# Editing an antibody Fv against a DksA C4-type domain-containing protein

Target sequence: MMSELEQLKEDICMKSFGRSRNLALAAGQCVKCGTYDLDFRDEPSQREYKLTVWCQSCQDDFFGLGSDGEIAWEEDED

Starting Fv, numbered sequentially along its heavy (H:) and light (L:) chains: VH: EVKLEESGGGLVQPGGSMKLSCVASGISFDDYSFSWVRQSPEKGLEWVAEILNKPAGYATHYAASVKGRFTISRDDSKSSVYLQMNNLRPEDTGIYYCTTPSQSHYALDYWGQGTSLTVSS VL: DIVLTQSPASLAVSLGQRATISCRASESIEGNGDSLLNWFQQRPGQPPKLLIYAASNLESGVPARFSGSGSGTDFSLNIHPMEEDDTAMYFCQQLYKGVRTFGGGTKLEIK

The predicted pose of the binder on its target:
Amino acid sequence: MMSELEQLKEDICMKSFGRSRNLALAAGQCVKCGTYDLDFRDEPSQREYKLTVWCQSCQDDFFGLGSDGEIAWEEDED
Amino acid sequence: EVKLEESGGGLVQPGGSMKLSCVASGISFDDYSFSWVRQSPEKGLEWVAEILNKPAGYATHYAASVKGRFTISRDDSKSSVYLQMNNLRPEDTGIYYCTTPSQSHYALDYWGQGTSLTVSS
Amino acid sequence: DIVLTQSPASLAVSLGQRATISCRASESIEGNGDSLLNWFQQRPGQPPKLLIYAASNLESGVPARFSGSGSGTDFSLNIHPMEEDDTAMYFCQQLYKGVRTFGGGTKLEIK
Repeated sequence: MMSELEQLKEDICMKSFGRSRNLALAAGQCVKCGTYDLDFRDEPSQREYKLTVWCQSCQDDFFGLGSDGEIAWEEDED
Repeated sequence: EVKLEESGGGLVQPGGSMKLSCVASGISFDDYSFSWVRQSPEKGLEWVAEILNKPAGYATHYAASVKGRFTISRDDSKSSVYLQMNNLRPEDTGIYYCTTPSQSHYALDYWGQGTSLTVSS
Repeated sequence: DIVLTQSPASLAVSLGQRATISCRASESIEGNGDSLLNWFQQRPGQPPKLLIYAASNLESGVPARFSGSGSGTDFSLNIHPMEEDDTAMYFCQQLYKGVRTFGGGTKLEIK
């Protein structure tokens, strides 16, 4: 039985990305970009996937990180 | 009502090329990924290729048997999916279906009626 | 690639009786507690039609006499009671990790 919280996560992903969160998680897929390439840098990223269903690249984009896991600052001298 | 209509099949010699088309209607095309699945008496149903939507960078995936020979593409402005097939072999013979997974959390695939490809000398 | 082995290849069942079709995966297809194993019906001259998704969920508009069960590697499609309209080819399909594969099919007919 799906909890109300899990149903809300499913609904948000369907609306935001056009993709079922539950299906992506079960298929080993990123719910945001759709990639099946789920190589993670570390355990925190793997746990984040279980929560967000985002691949490493989508996690990095959201947190502003580069491919090496460091903060990726666009140089903006305002 | 979702409709997927394939075209472009026919008879071709080994080593030849063919391009299949699939026109989709009854859906917001930009929100969907699309796949080609083929069917032959010898091998049954066989997934061939997939192309994802724009938020997914139009990522493509191929079955090992066709990788390097087939190219899936899409044109969102025409609600169309294509399969360019090069260096065709007799084992590529079959009915080619255009498919799309449903938006439900446990997938409902929509299928076209199929277009026939025969690769024979 | 994950190989799906269906059995039997052909099955004849009397009207009103139970038909059982098996699908076995070469490795577990369970992801996060779900097995993405679908069942399709294909009548002559038609494309496949989805019957069961994620092992046991009945697709909308499909009669309740169809049911699916199993997890991990072993799955079954049951039809009870068997009706004339159920004469068709039946295929299992898995969706694990992007590589989609199908079973070889089972021809079901009235005895």

Nothing was measured; all structures and outcomes here are computed predictions.

## The CDR3 loops and their neighbours

The first variant was H:Q103M/L:K97V/L:G98L/L:R100E. L:K97 had formed a backbone-to-backbone hydrogen bond with target A27, while H:Q103 grazed target M14 and G18, L:G98 grazed A27 and Y36, and L:R100 grazed Y36. Judged against the start, the edits conferred diminished predicted binding. The variant had no reliable placement on the target, leaving the cause unclear, and the start remained the working design.

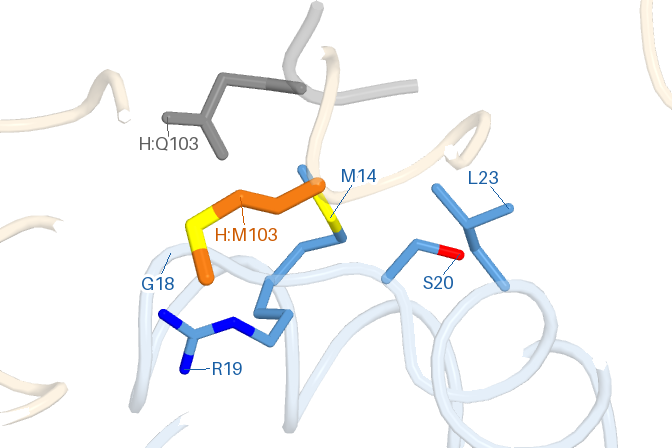
H:Q103M overlaid on the earlier pose, with the old side chain gray, the new one orange, and target M14, G18, R19, S20 and L23 blue. In every panel, a dashed line is a polar contact in that particular model; a bond that most other predictions lack is treated as absent in the text.

Next came H:H105I/H:L108M/L:G31R/L:Y96L. H:H105 had brushed target L23, L:G31 target A26, and L:Y96 both A26 and A27; H:L108 had no consistent partner. The variant was predicted to bind worse than the working design. Its pose was uncertain, and no edit could be singled out.

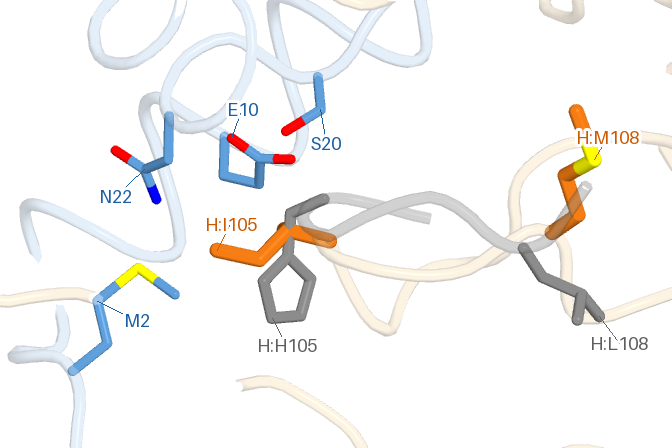
H:H105I/H:L108M with target M2, E10, S20 and N22.

H:P55E/H:Q103N changed a CDR-H2 proline that just reached target C33 and the CDR-H3 glutamine beside target M14 and G18. Relative to the working design, the pair made the Fv a poorer predicted binder. No dependable contacts emerged to explain why.

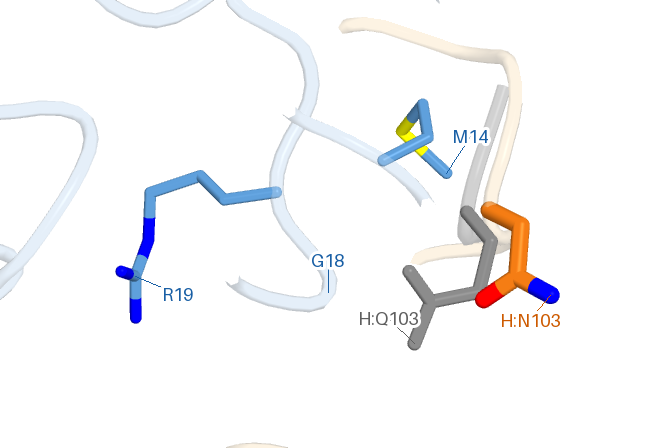
H:Q103N from the paired edits, overlaid on the earlier pose with target M14, G18 and R19.

H:Q103N was then tried alone, keeping the amide near target M14 and G18 but shortening its reach by one carbon. Compared with the working design, it was predicted to reduce affinity. The complex was unresolved, but the shortening was evidently unfavorable in this background even without H:P55E.

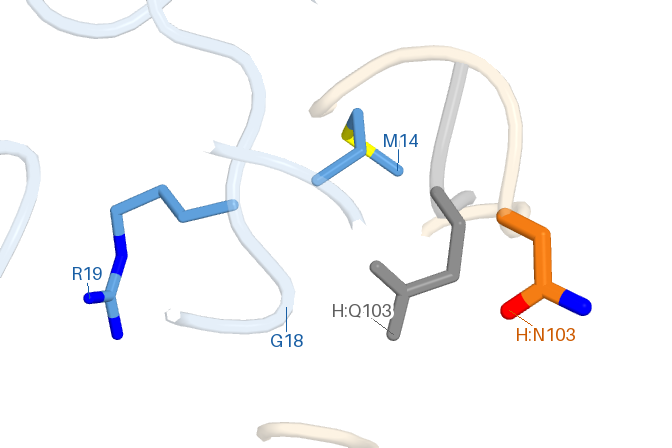
H:Q103N alone, overlaid on the earlier pose with target M14, G18 and R19.

## Around CDR-L1 and the target helix

L:G31R put a long, positive side chain on the glycine that skimmed target A26. Judged against the working design, it conferred diminished computed binding. No trustworthy pose resulted; possibly the loop, with its original neighbouring residues, accommodated arginine poorly.

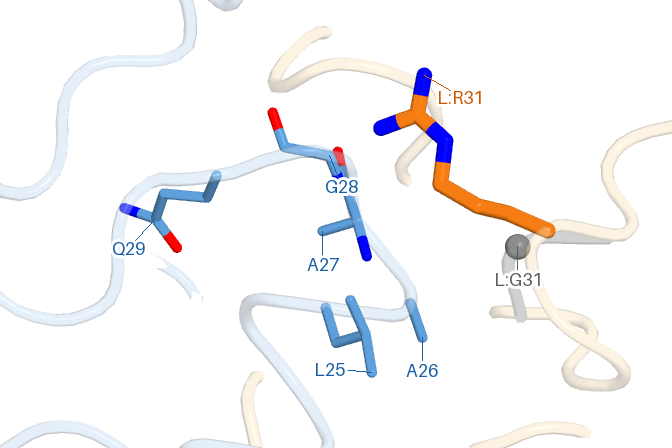
L:G31R overlaid on the earlier pose with target L25, A26, A27, G28 and Q29.

L:G31A/L:L36Q changed the same glycine and a leucine nestled against target L23, A26 and A27. This variant was expected to bind worse than the working design, and its placement was unsettled. A polar amide probably suited that nonpolar helical patch less well than leucine, although the two edits were not separated.

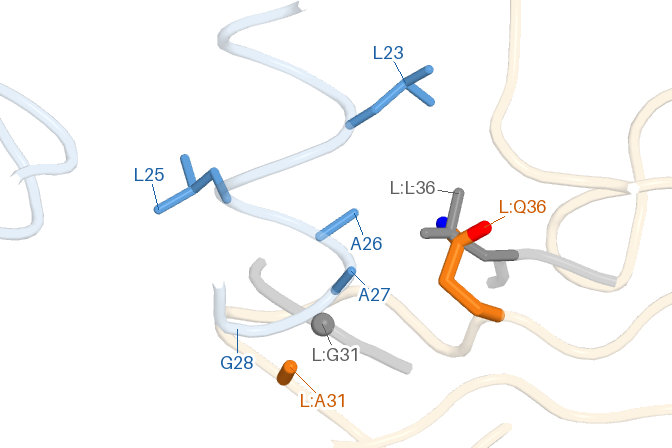
L:G31A/L:L36Q with target L23, L25, A26, A27 and G28.

H:P55L/H:Q103L/H:H105Y/L:G98F put hydrophobic or aromatic residues at glancing contacts with target C33, M14 and G18, L23, and A27 and Y36, respectively. Relative to the working design, it was modelled as a poorer binder. Without a credible pose, the contacts offered no explanation.

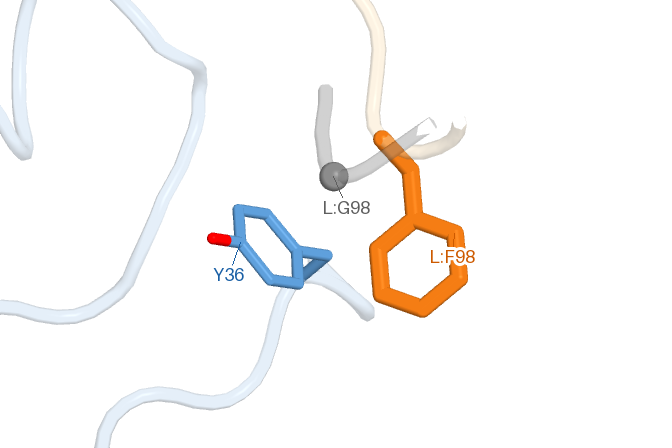
L:G98F overlaid on the earlier pose with target Y36.

H:Q103T/L:N32W replaced the glutamine near target M14 and G18 and an asparagine resting on target L25. Compared with the working design, still the starting Fv, the pair was predicted to reduce affinity. The binding geometry was uncertain. Tryptophan may have been too bulky, but the threonine could equally have been responsible.

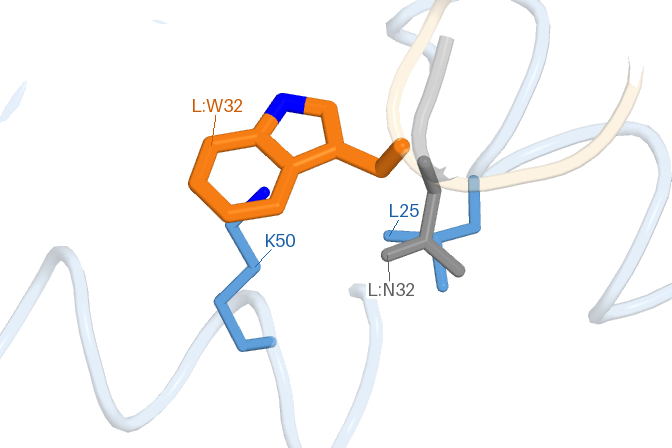
L:N32W overlaid on the earlier pose with target L25 and K50.

L:G31R/L:N32Y/L:D34V/L:V99I altered that asparagine on target L25, the glycine and aspartate that grazed target A26, and a CDR-L3 valine with no regular partner. Judged against the working design, the set conferred improved predicted binding, and it became the new working design. L:R31 and L:V34 now sat against target A26, L:Y32 lay on L25, and the unedited H:Y106 gained contact with target A24. L:I99 still had no regular partner.

Valine, the tyrosine ring and arginine's hydrocarbon stem plausibly covered the nonpolar helix face more fully. No single edit could be credited, but L:G31R, unfavorable alone, was at least tolerated in this company.

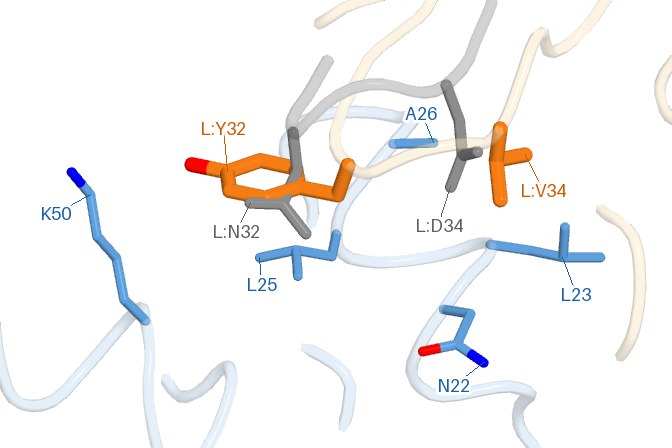
L:N32Y/L:D34V with target N22, L23, L25, A26 and K50.

H:S104Y/L:Y32R changed a serine loosely touching target M14, G18, R19, S20 and L23, along with the new tyrosine on target L25. The variant was predicted to bind worse than the working design and could not be placed reliably. Crowding at the serine's site or loss of the ring over L25 might have accounted for this.

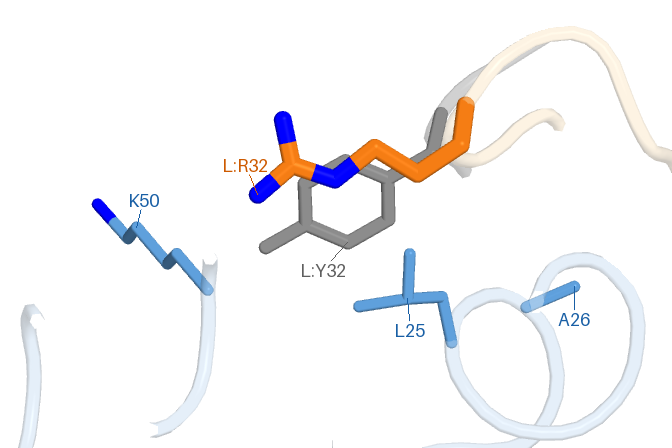
L:Y32R with target L25, A26 and K50.

## Around CDR-H2 and the target's C33–Y36 loop

H:A56Q/L:R31F replaced an alanine lying against target G34 and T35 and the arginine on target A26. Relative to the working design, the edits made the Fv a far poorer predicted binder. No convincing pose remained. The close approach to the target loop may have left little room for glutamine, though phenylalanine could also have disturbed CDR-L1.

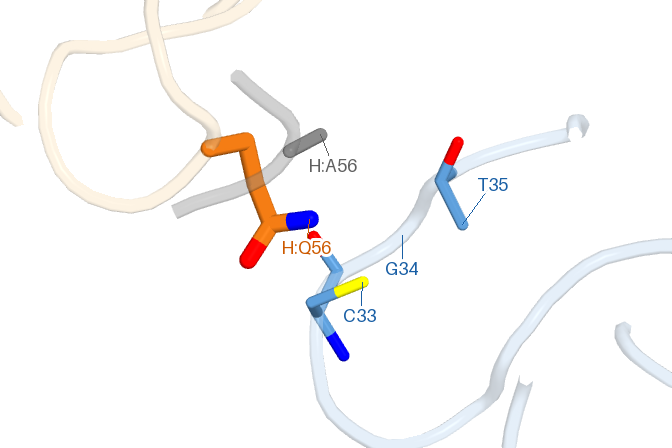
H:A56Q overlaid on the earlier pose with target C33, G34 and T35.

H:L52Y/H:H105W enlarged a leucine pressed against target T35 and Y36 and the histidine at the edge of target L23. Compared with the working design, the pair was predicted to reduce affinity greatly. The complex was poorly defined, so crowding by either larger ring was only a possible cause.

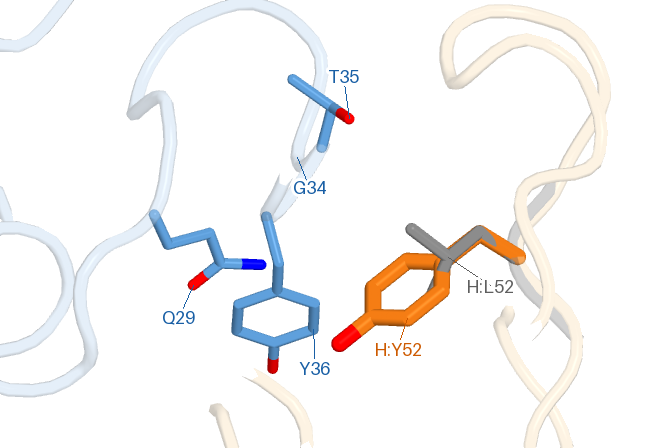
H:L52Y overlaid on the earlier pose with target Q29, G34, T35 and Y36.

H:P55E/H:Q103N was tried again, now with the edited light chain. Here H:P55 had brushed target C33, and H:Q103 target G18 and R19. Judged against the working design, the pair conferred improved modelled binding and was carried forward. H:E55 settled against C33, while H:N103 kept only light contact with G18 and R19. Glutamate's longer reach may have helped, but the same pair had been unfavorable earlier. Perhaps the revised light chain held the target where these edits could be useful.

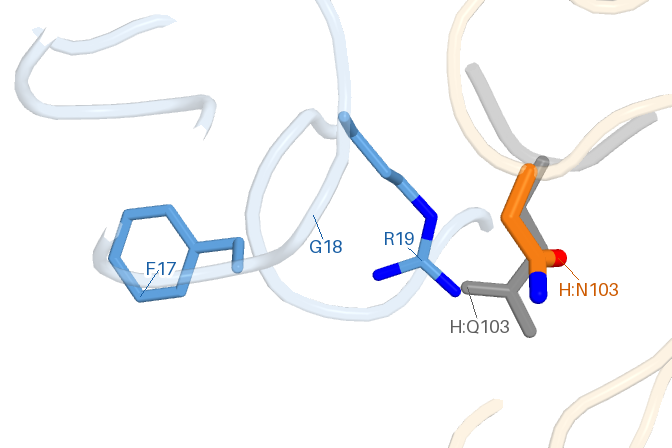
H:Q103N with target F17, G18 and R19.

## Around CDR-H3 and the target's R19–Q29 segment

The next variant was H:E50F/H:S104K/L:L36R/L:Y96H. H:E50 had skimmed target Y36, and H:S104 had rested on target M14 while sharing a backbone hydrogen bond with S20. L:L36 had covered target L23, A26 and A27, with L:Y96 also on A27. The variant was predicted to bind far worse than the working design and lacked a reliable pose. Long, charged side chains at the snug serine site and the nonpolar helix were plausible causes, though neither was tested alone.

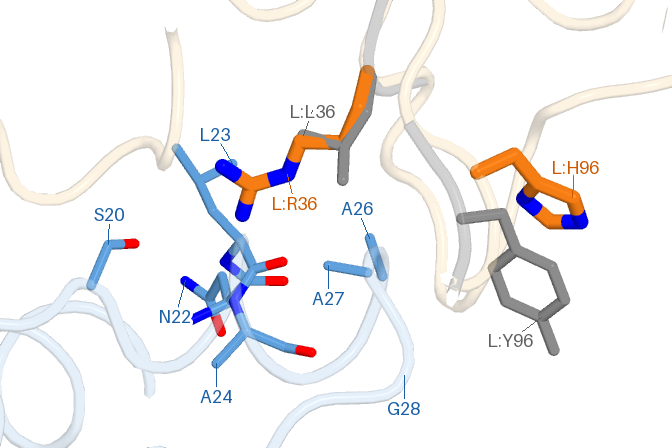
L:L36R/L:Y96H overlaid on the earlier pose with target S20, N22, L23, A24, A26, A27 and G28.

H:Y106N replaced a tyrosine that lay against target R19, L23, A24 and Q29 and hydrogen-bonded to the S20 backbone. Relative to the working design, the edit made the Fv a better predicted binder, and it was kept. H:N106 traded those contacts for a hydrogen bond to target Q29, and L:L95 lost its contact with target A27. The gain belonged to this edit alone, yet the contacts did not readily explain it. A small amide may have paired well with glutamine while letting the surrounding loops sit with less strain.

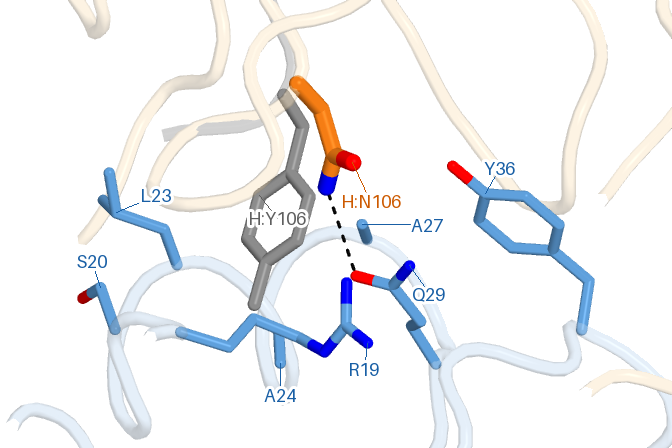
H:Y106N with target R19, S20, L23, A24, A27, Q29 and Y36.

## The whole interface

The best design carried H:P55E/H:Q103N/H:Y106N/L:G31R/L:N32Y/L:D34V/L:V99I. It was predicted to bind far better than the start, with a confidently modelled interface.

Final Fv: VH: EVKLEESGGGLVQPGGSMKLSCVASGISFDDYSFSWVRQSPEKGLEWVAEILNKEAGYATHYAASVKGRFTISRDDSKSSVYLQMNNLRPEDTGIYYCTTPSNSHNALDYWGQGTSLTVSS VL: DIVLTQSPASLAVSLGQRATISCRASESIERYGVSLLNWFQQRPGQPPKLLIYAASNLESGVPARFSGSGSGTDFSLNIHPMEEDDTAMYFCQQLYKGIRTFGGGTKLEIK

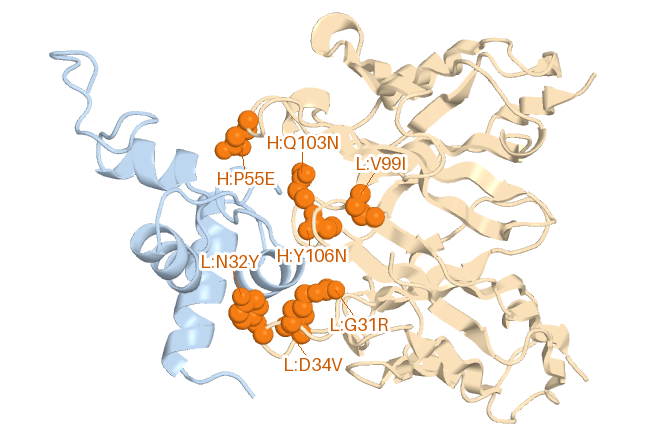
The final complex, with the target pale blue, the binder pale orange and side chains that differ from the start as orange spheres.

The predictions favored largely nonpolar cover for the target helix. L:L36 spanned target L23, A26 and A27, joined by L:Y53 and L:A54 on L23, L:R31 and L:V34 on A26, and L:Y96 on A27. The aromatic L:Y32 met target L25 and K50, and the L:K97 backbone bonded to A27.

Along the target loops, they favored compact polar residues in CDR-H3: H:N103 made a backbone hydrogen bond with target R19, H:S104 bonded to S20 and touched M14, and H:N106 bonded to Q29. Glutamate H:E55 on target C33, the small H:A56 on T35, and the aliphatic H:L52 and the H:H61 ring on Y36 completed the site.

The predictions argued against polar or charged replacements for L:L36 and extra bulk at H:L52, H:A56 or H:S104, although all of that evidence came from combined edits. They also favored judging each edit in its current background, since the same pair lost in one design and won in another.